Antibody Fv variants against the UPF0102 protein Cag_1992

The starting design was an antibody Fv that sat across several loops of the UPF0102 protein Cag_1992 from Chlorobium chlorochromatii, reaching nearby strands and a helix. All structures and binding effects described here were inferred by computation, and none was observed experimentally.

Target sequence: MNPPNSTCELGRQGEALAATYLQNEGYQILERNYRFRHNEIDLIALDGSTLCFVEVKARLSNKAGSPLDAVTVAKQREIIRAAQAYLTFSGQECDCRFDVIGVNVHAMHEARISSFTIEHIKDAFWVEQ

Starting design: VH: QVQLVQSGAEVKKPGASVKVSCKASGYTFTFSVINWMRQAPGQGLEWMGWINNLNGRTKYADKFQGRVTFTLDTSISTAYMELSRLRSDDTAVYYCARPKPFFSPALVYWGQGTLVTVSS VL: DVVMTQSPLSLPVTLGQPASISCRSSQSLLRPFGRNHLHWYLQKPGQSPQLLIYKVSKRASGVPDRFSGSGSGTDFTLKISRVEAEDVGVYYCMQKKDDVYTFGQGTKLEIK

Folding the sequences together gives this model.
């Protein structure tokens, strides 16, 4: 039996923490790990009147950098393509926003995140029309 | 084509209530947010609030809190704005409007407006 | 709450001449990558407002290229390079923050 991939588990834990953070901030989680073809959105959440498409970046680091630095132009395009598909299939016609959440992991205990901070960058990027 | 068609003009006395309708077509009504604005004669646009058709949540501008109620009838794709305890300074054209994804937060589609006149 | 302040409030212009409208916000509208969420509307006489410029400088469908928008942070400008009769109306800037929409007071453009 092969052990679980620890990188996949770190990402999954980070996404769960980000989802809890958003719920505590009053967001309604609509989707987790939404996928369209080869494009994925980590979280889709409603912030009052605004539909948020959220990319989550979890990492073991003491870096002071912005989580936005880790979301490449190529990744932004992937998220946008998945968001367009989501809007088409759901028929939602509301304000939209693209956010980035950094989960900065400070400590692990037995492969579980035990200490972390959240940086939430709202309106991190947008679709050019 | 997306359209928002509002109910006709109304004349009311002070102390009464008015209910303005906004009927939507050309899109999935239950997956949108409807905003309400008003414009008194010779004055600028004033935002009154929104209703999220997906979950029924509302937000009212502080000035109208306690006097305005937004409701929905999804069976006929219609949003309503009801303003109570009318005063003469509530005389205005009332508009419904909604955003379009990726033009957000710009309000792209507007109803034609409903004149509400409050006079004794 | 964000307060949007337009100037001038009344703008008489000679046909064919340029026009400029200022919009100032009480809080910065700046987002990552130098982006700003500031929009312009035109309300022609007897009509509903219509989107003119979105996200500072992007023209809505069917808007002539004589209309341009610029600005960042707290200061924004709408320009009309050559005013035509069809440009008469009231111009509004608008932004949304914390689920609250805020309009400027409006600038009434008239042909003198």
């Amino acid at each position: 039996m092969n052990p679980p991939n620890s990188t996949c588990e770190l990402g999954r834990q980070g996404e769960a923490l980000a989802a809890t953070y958003l719920q505590n901030e009053g967001y309604q989680i609509l989707e987790r790990n939404y996928r369209f073809r080869h494009n994925e959105i980590d979280l889709i959440a409603l912030d009052g009147s605004t539909l948020c498409f959220v990319e989550v970046k979890a990492r073991l680091s003491n870096k002071a950098g912005s989580p936005l630095d880790a979301v490449t132009v190529a990744k932004q395009r992937e998220i946008i393509r998945a968001a367009q598909a989501y809007l088409t299939f759901s028929g939602q016609e509301c304000d939209c926003r693209f956010d980035v959440i950094g989960v900065n992991v400070h400590a692990m205990h037995e492969a579980r995140i035990s200490s972390f901070t959240i940086e939430h960058i709202k309106d991190a990027f947008w679709v050019e029309q | 084509q997306v359209q928002l068609v509002q109910s006709g003009a109304e004349v009311k006395k002070p102390g009464a209530s008015v209910k303005v309708s906004c009927k939507a077509s050309g899109y999935t009504f239950t997956f949108s947010v409807i905003n309400w604005m008003r414009q008194a004669p010779g004055q600028g646009l004033e935002w009154m609030g929104w209703i999220n058709n997906l979950n029924g949540r509302t937000k009212y501008a502080d000035k109208f809190q306690g006097r305005v109620t937004f409701t929905l009838d999804t069976s006929i794709s219609t949003a309503y704005m009801e303003l109570s305890r009318l005063r003469s300074d509530d005389t205005a054209v009332y508009y419904c409007a909604r955003p379009k994804p990726f033009f957000s937060p710009a309000l792209v589609y507007w109803g034609q407006g409903t004149l509400v006149t409050v006079s004794s | 709450d964000v307060v949007m302040t337009q100037s001038p409030l009344s703008l008489p212009v000679t046909l064919g001449q340029p026009a400029s409208i200022s919009c100032r916000s009480s809080q910065s509208l700046l987002r990552p990558f130098g982006r700003n969420h500031l929009h312009w509307y035109l309300q022609k006489p007897g009509q509903s407002p219509q989107l003119l410029i979105y996200k500072v400088s992007k023209r809505a469908s069917g808007v002539p290229d004589r209309f341009s928008g610029s600005g960042s942070g707290t200061d924004f400008t709408l320009k009309i390079s050559r005013v035509e009769a069809e440009d008469v109306g009231v111009y509004y800037c608008m932004q949304k923050k914390d689920d609250v929409y805020t309009f400027g007071q409006g600038t009434k453009l008239e042909i003198k």

Binder residues carry H: for the heavy chain or L: for the light chain, and target residues have no prefix. Numbering is sequential along each chain. The template means the best design at the time, from which each mutant was made.

The heavy chain covered the target's Ser90 to Cys96 stretch with CDR-H1 and CDR-H3. H:Arg98 formed a salt bridge with Glu93, and H:Phe102 lay among Gln84, Leu87, Phe98 and Val127. CDR-H2 and CDR-L3 met the region from Asp47 to Thr50, while CDR-L1 and CDR-L2 faced the segment from Asp123 to Glu128.

L:Lys55→Asp was expected to leave affinity for the target about the same. The CDR-L2 lysine had rested against Trp126, whereas the aspartate found no lasting partner. The pose shifted, with CDR-H1 gaining contacts from Phe89 to Gly91 and H:Phe102 losing Phe98. Gains and losses may have balanced, and the template was kept.

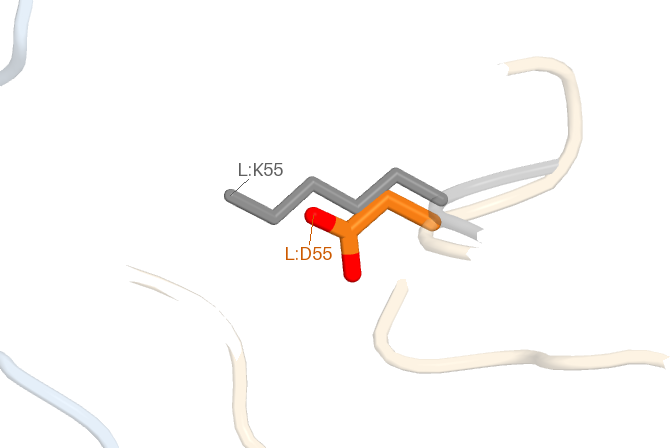
L:Lys55→Asp with the old binder overlaid on the new pose, the old side chain gray and the new one orange; target residues, blue in close-ups, are too distant to be drawn here. Only one of the repeated predictions is pictured each time, with dashes for its possible hydrogen bonds; the text counts only contacts that most of the models share.

With H:Trp50→Ala, binding was expected to decrease sharply relative to the template. The CDR-H2 tryptophan had lain against Gly48 and Ser49, and the mutant could not be placed reliably on the target. A broad ring suits the exposed backbone of such small residues, and a methyl group probably could not cover it. Tryptophan stayed.

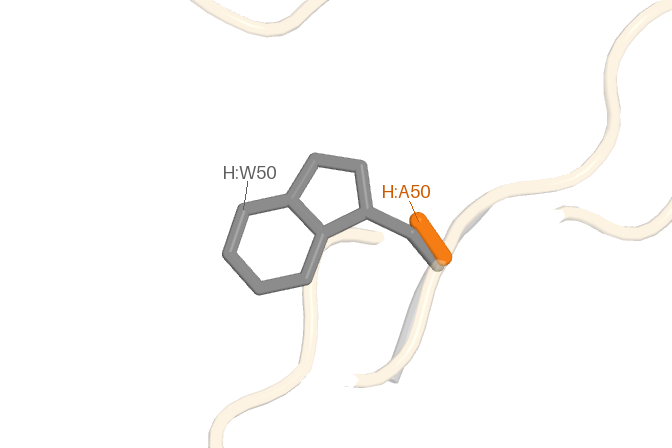
H:Trp50→Ala with the old binder overlaid on the new pose and no target residue near enough to draw.

The predicted outcome of L:His37→Ser/L:Asp99→Asn was a much less stable complex. In the template, L:His37 of CDR-L1 touched Trp126, and L:Asp99 of CDR-L3 hydrogen-bonded to Ser49 near the like-charged Asp47. The mutant had no trustworthy pose, so the loss could not be traced to a contact or to either mutation alone. The pair was dropped.

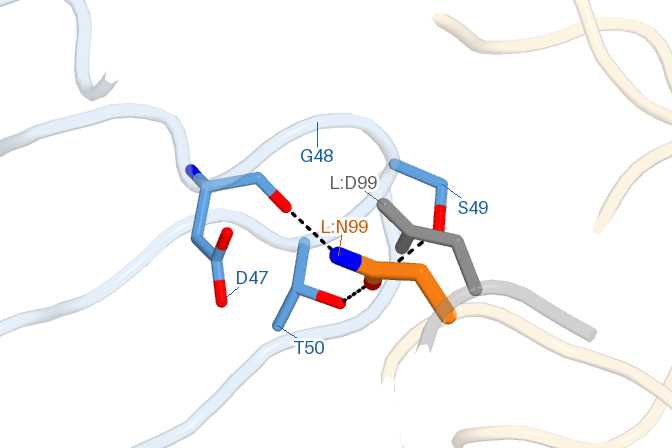
L:Asp99→Asn with target Asp47, Gly48, Ser49 and Thr50.

All told, the H:Phe31→Asp/L:Lys96→Val mutant was predicted to bind far more weakly. H:Phe31 in CDR-H1 had lain along Ser90, Gly91 and Gln92, and L:Lys96 in CDR-L3 had paired with Asp95 while hydrogen-bonding to Ser49 and Thr50. No dependable pose emerged. Adding a negative charge near Glu93 and removing a positive one near Asp95 could each have hurt, and neither change was kept.

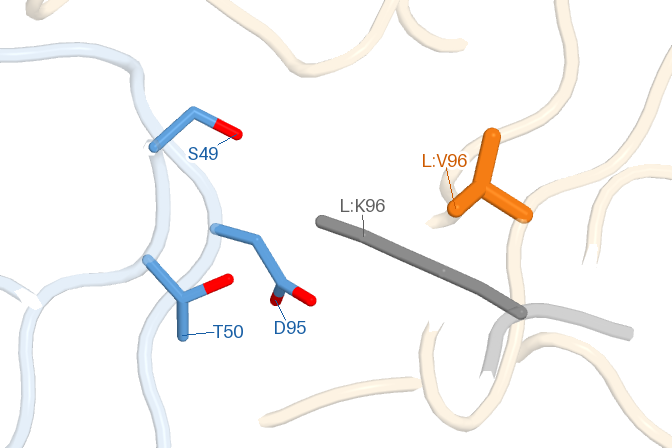
L:Lys96→Val with target Ser49, Thr50 and Asp95.

H:Val33→Thr/L:Arg35→Asn was expected to lower affinity greatly. H:Val33 in CDR-H1 had touched Ser49 and Cys94, while L:Arg35 in CDR-L1 had run along Phe125 and Trp126 and formed a salt bridge with Glu128. The mutant's placement was uncertain. A hydroxyl at a packing site or the loss of arginine's reach and charge might have been responsible, and the template stood.

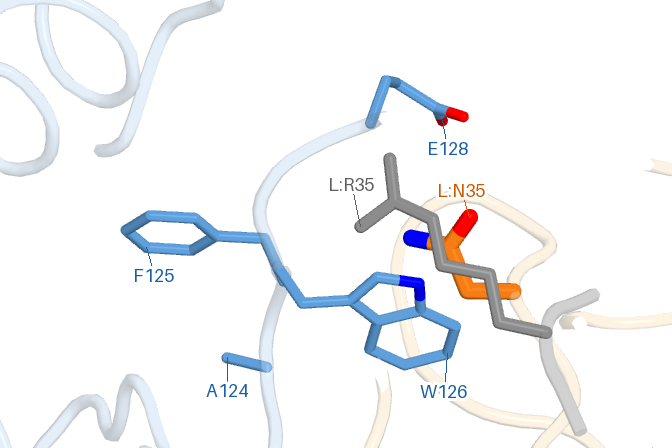
L:Arg35→Asn with target Ala124, Phe125, Trp126 and Glu128.

With H:Pro105→Gly/L:Asp99→Asn, binding was expected to increase greatly over the template. The CDR-H3 proline had only grazed Asp95, whereas glycine made a backbone hydrogen bond to it, plausibly through the amide hydrogen that proline lacks. L:Asn99 removed the negative charge beside Asp47 and hydrogen-bonded to Asp47, Ser49 and Thr50. Nearby, H:Ser104 lost its bond to the Cys96 backbone.

Neither mutation could be credited alone, and the pair became the template. Since L:Asn99 was accommodated here, the earlier loss with it more likely involved L:Ser37, although position H:105 also differed.

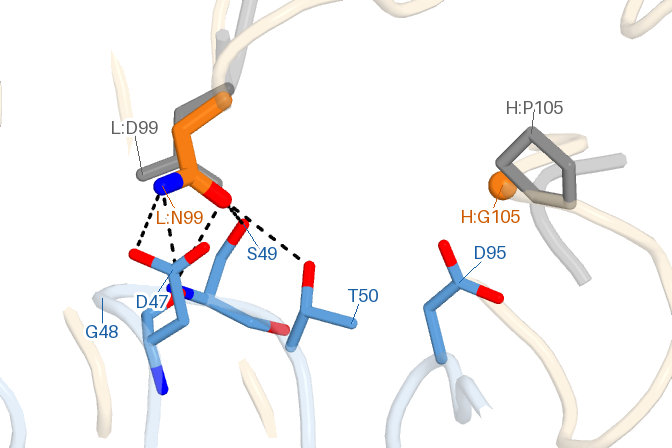
L:Asp99→Asn and H:Pro105→Gly with target Asp47, Ser49, Thr50 and Asp95.

The computed outcome of H:Ser104→Ala was a complex of essentially unchanged stability. This CDR-H3 serine now only brushed Asp95 and Trp126, and alanine settled against Trp126. The hydroxyl appeared dispensable, but the added packing brought no clear benefit, so serine remained.

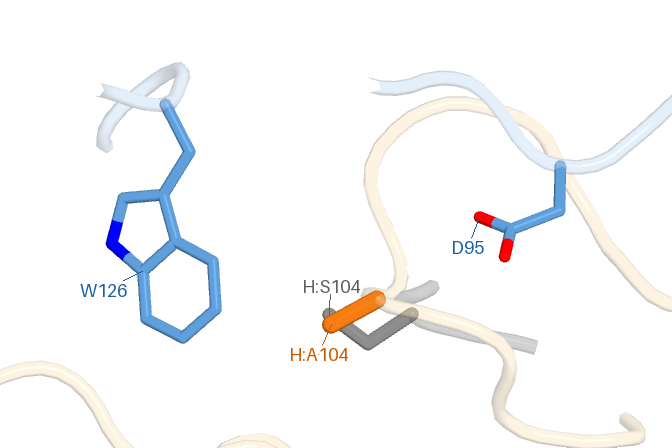
H:Ser104→Ala with target Asp95 and Trp126.

Overall, the L:Arg31→His mutant was predicted to bind slightly more weakly. The CDR-L1 arginine had formed a salt bridge with Asp123. Histidine instead touched Lys122 and Asp123 and hydrogen-bonded to the Lys122 backbone, while L:Arg35 lost its bridge to Glu128. A mostly neutral ring seemed not quite to replace the charge pairing, and arginine was retained.

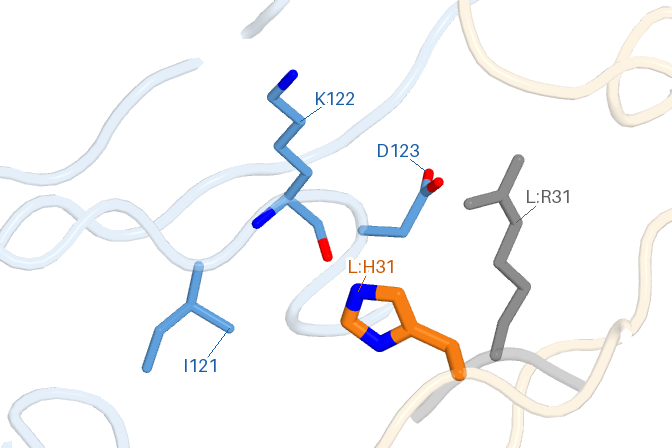
L:Arg31→His with target Ile121, Lys122 and Asp123.

H:Phe31→Lys was expected to raise affinity. Lysine gave up Ser90 but preserved the contacts with Gly91 and Gln92 and the backbone-to-backbone hydrogen bond with Glu93. Neighbouring H:Ser32 gained a bond to the Glu93 backbone. A flexible, positive side chain may have suited this polar, acidic loop better than a ring, though it formed no salt bridge. This mutant became the template.

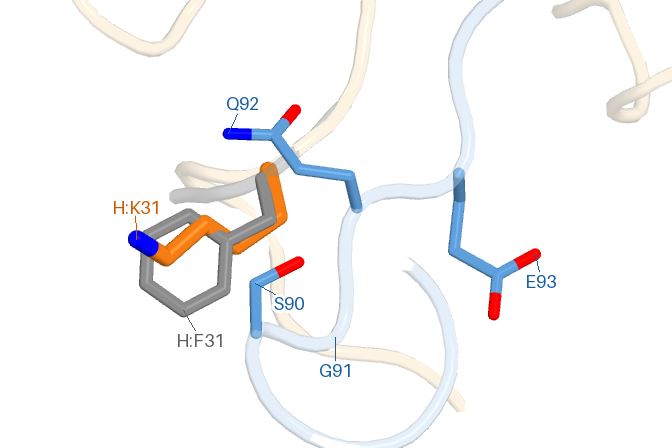
H:Phe31→Lys with target Ser90, Gly91, Gln92 and Glu93.

With L:Lys58→Tyr, binding was expected to stay level with the template. Both side chains at this CDR-L2 position leaned on Gln129, and tyrosine added a hydrogen bond to Glu128. These are the last residues of the target chain, where mobility and water may make an extra bond worth little. Lysine was kept.

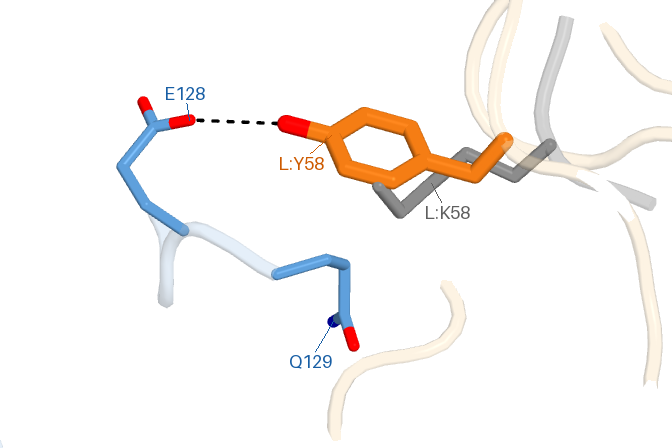
L:Lys58→Tyr with target Glu128 and Gln129.

The predicted outcome of H:Ser104→Gly was a complex about as stable as before. Like serine, glycine made only glancing contact with Asp95 and Trp126, and a few polar contacts gained by the light chain made no evident difference. Together with the alanine mutant, this suggested that several small residues would serve here. The template did not change.

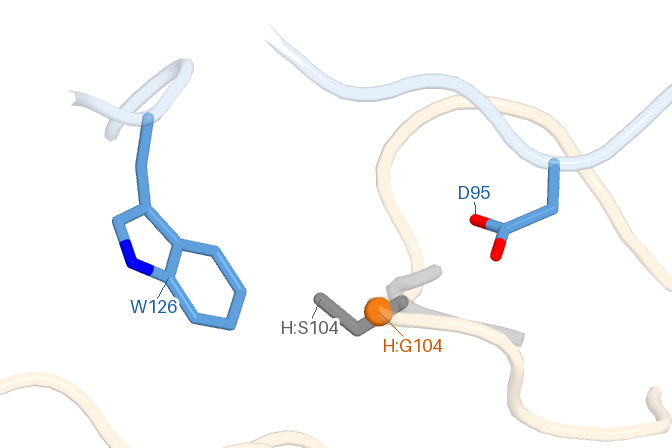
H:Ser104→Gly with target Asp95 and Trp126.

All told, the H:Gly105→Tyr mutant was predicted to bind much as the template did. Tyrosine retained the backbone bond to Asp95, lay against Asp95, Arg97 and Asp123, and hydrogen-bonded to Asp123, while L:Arg31 lost its salt bridge to that residue. The similar showing of such different residues suggested that an available backbone amide mattered more than size or flexibility. Glycine stayed.

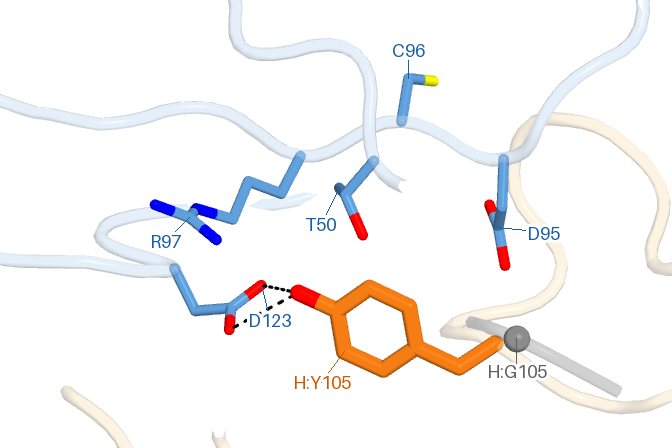
H:Gly105→Tyr with target Asp95, Arg97 and Asp123.

L:His37→Asn was expected to raise affinity slightly. In this template the histidine pressed against Asp123 and hydrogen-bonded to it, and asparagine kept only the hydrogen bond. The contacts did not explain the small gain, though asparagine can place a donor at about histidine's reach, which the shorter serine tried earlier may not have managed. The mutation was carried forward.

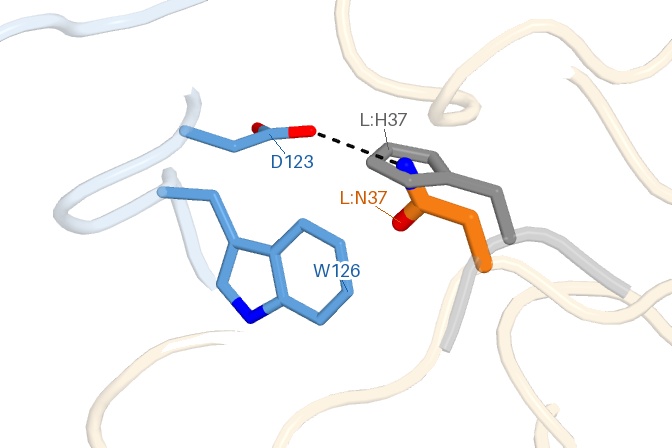
L:His37→Asn with target Asp123 and Trp126.

With H:Leu54→Gln, binding was expected to remain about level. The CDR-H2 leucine had scarcely reached Leu46 and Gln92, whereas glutamine packed against the first and hydrogen-bonded to the second. The cost of taking an amide out of water may have offset these contacts, and leucine was retained.

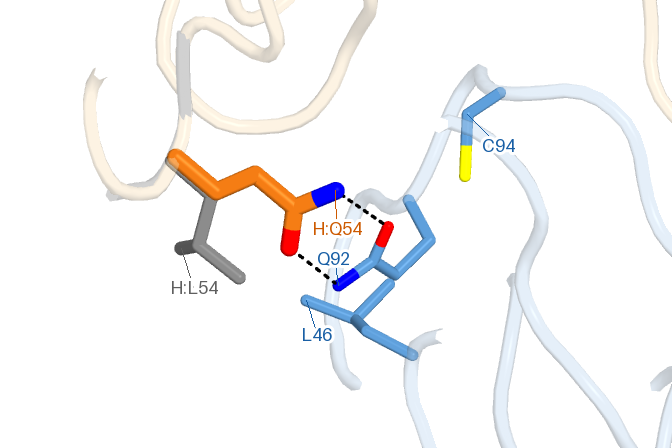
H:Leu54→Gln with target Leu46, Gln92 and Cys94.

The computed outcome of L:Lys96→Ser was a strongly destabilized complex. Lysine had supplied a salt bridge to Asp95 and a hydrogen bond to Thr50, and serine held no persistent contact. This single mutation pointed to a need for lysine's length and charge, and suggested that valine here had contributed to the earlier double mutant's loss. Lysine stayed.

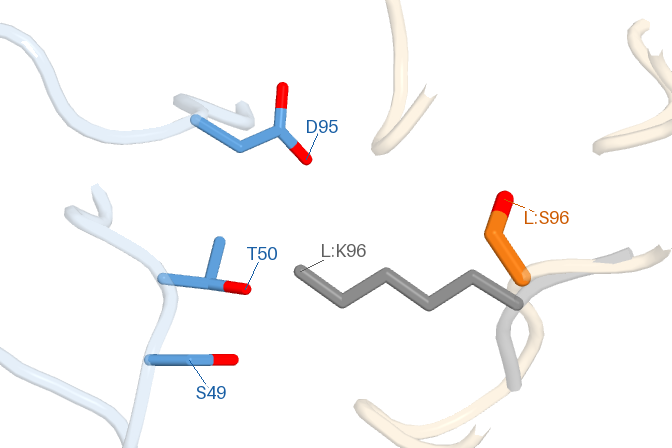
L:Lys96→Ser with target Ser49, Thr50 and Asp95.

Overall, the L:Phe33→Ser mutant was predicted to bind more strongly. The CDR-L1 phenylalanine had rested on Leu68. Serine instead hydrogen-bonded to Asp123 through both backbone and side chain and fitted against Asp123 and Phe125. L:Pro32 left Leu68 for Ile121 and Asp123, and H:Phe102 gained Trp126. The small polar residue probably let the loop settle closer to this segment, and the mutation was kept.

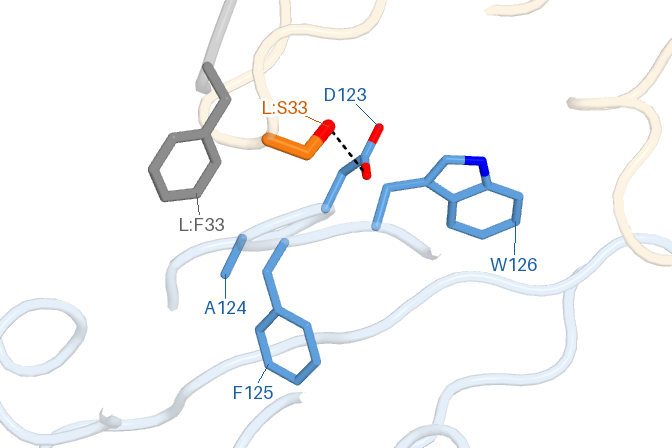
L:Phe33→Ser with target Asp123, Ala124, Phe125 and Trp126, the old binder overlaid on the new pose.

That mutant was the best design of the series, with a confidently modelled interface and far better predicted binding than the start. It carried H:Phe31→Lys/H:Pro105→Gly/L:Phe33→Ser/L:His37→Asn/L:Asp99→Asn.

Final design: VH: QVQLVQSGAEVKKPGASVKVSCKASGYTFTKSVINWMRQAPGQGLEWMGWINNLNGRTKYADKFQGRVTFTLDTSISTAYMELSRLRSDDTAVYYCARPKPFFSGALVYWGQGTLVTVSS VL: DVVMTQSPLSLPVTLGQPASISCRSSQSLLRPSGRNNLHWYLQKPGQSPQLLIYKVSKRASGVPDRFSGSGSGTDFTLKISRVEAEDVGVYYCMQKKDNVYTFGQGTKLEIK

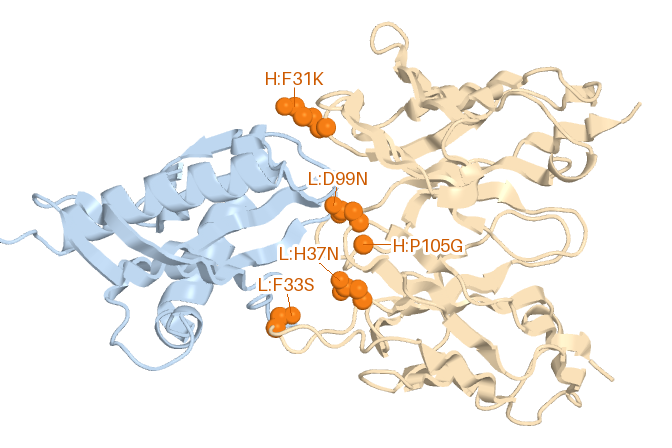
The whole final complex, with the target pale blue, the binder pale orange and the side chains that differ from the start as orange spheres.

The predictions favored a binder that met the target's acidic residues with positive charges and hydrogen-bond donors. Asp95 was best served by lysine at L:96 and apparently by a free backbone amide at H:105. Around Asp123, the preferred residues were arginine at L:31, a small polar serine at L:33 and, narrowly, asparagine at L:37. The Glu93 loop favored lysine over phenylalanine at H:31. Neutral asparagine at L:99 seemed to suit Asp47, although it was never tested alone.

The predictions also favored keeping the broad ring of H:Trp50 over Gly48 and Ser49. H:Arg98 at Glu93 and H:Phe102 in its largely hydrophobic patch looked important but were never varied, and H:Val33 and L:Arg35 were supported only as a pair. Extra contacts from H:54, H:104, L:58 or a large side chain at H:105 brought little. The choices to avoid were a small residue at H:50, a short neutral one at L:96 and, less certainly, serine at L:37, proline at H:105 or an acidic side chain facing the target's own.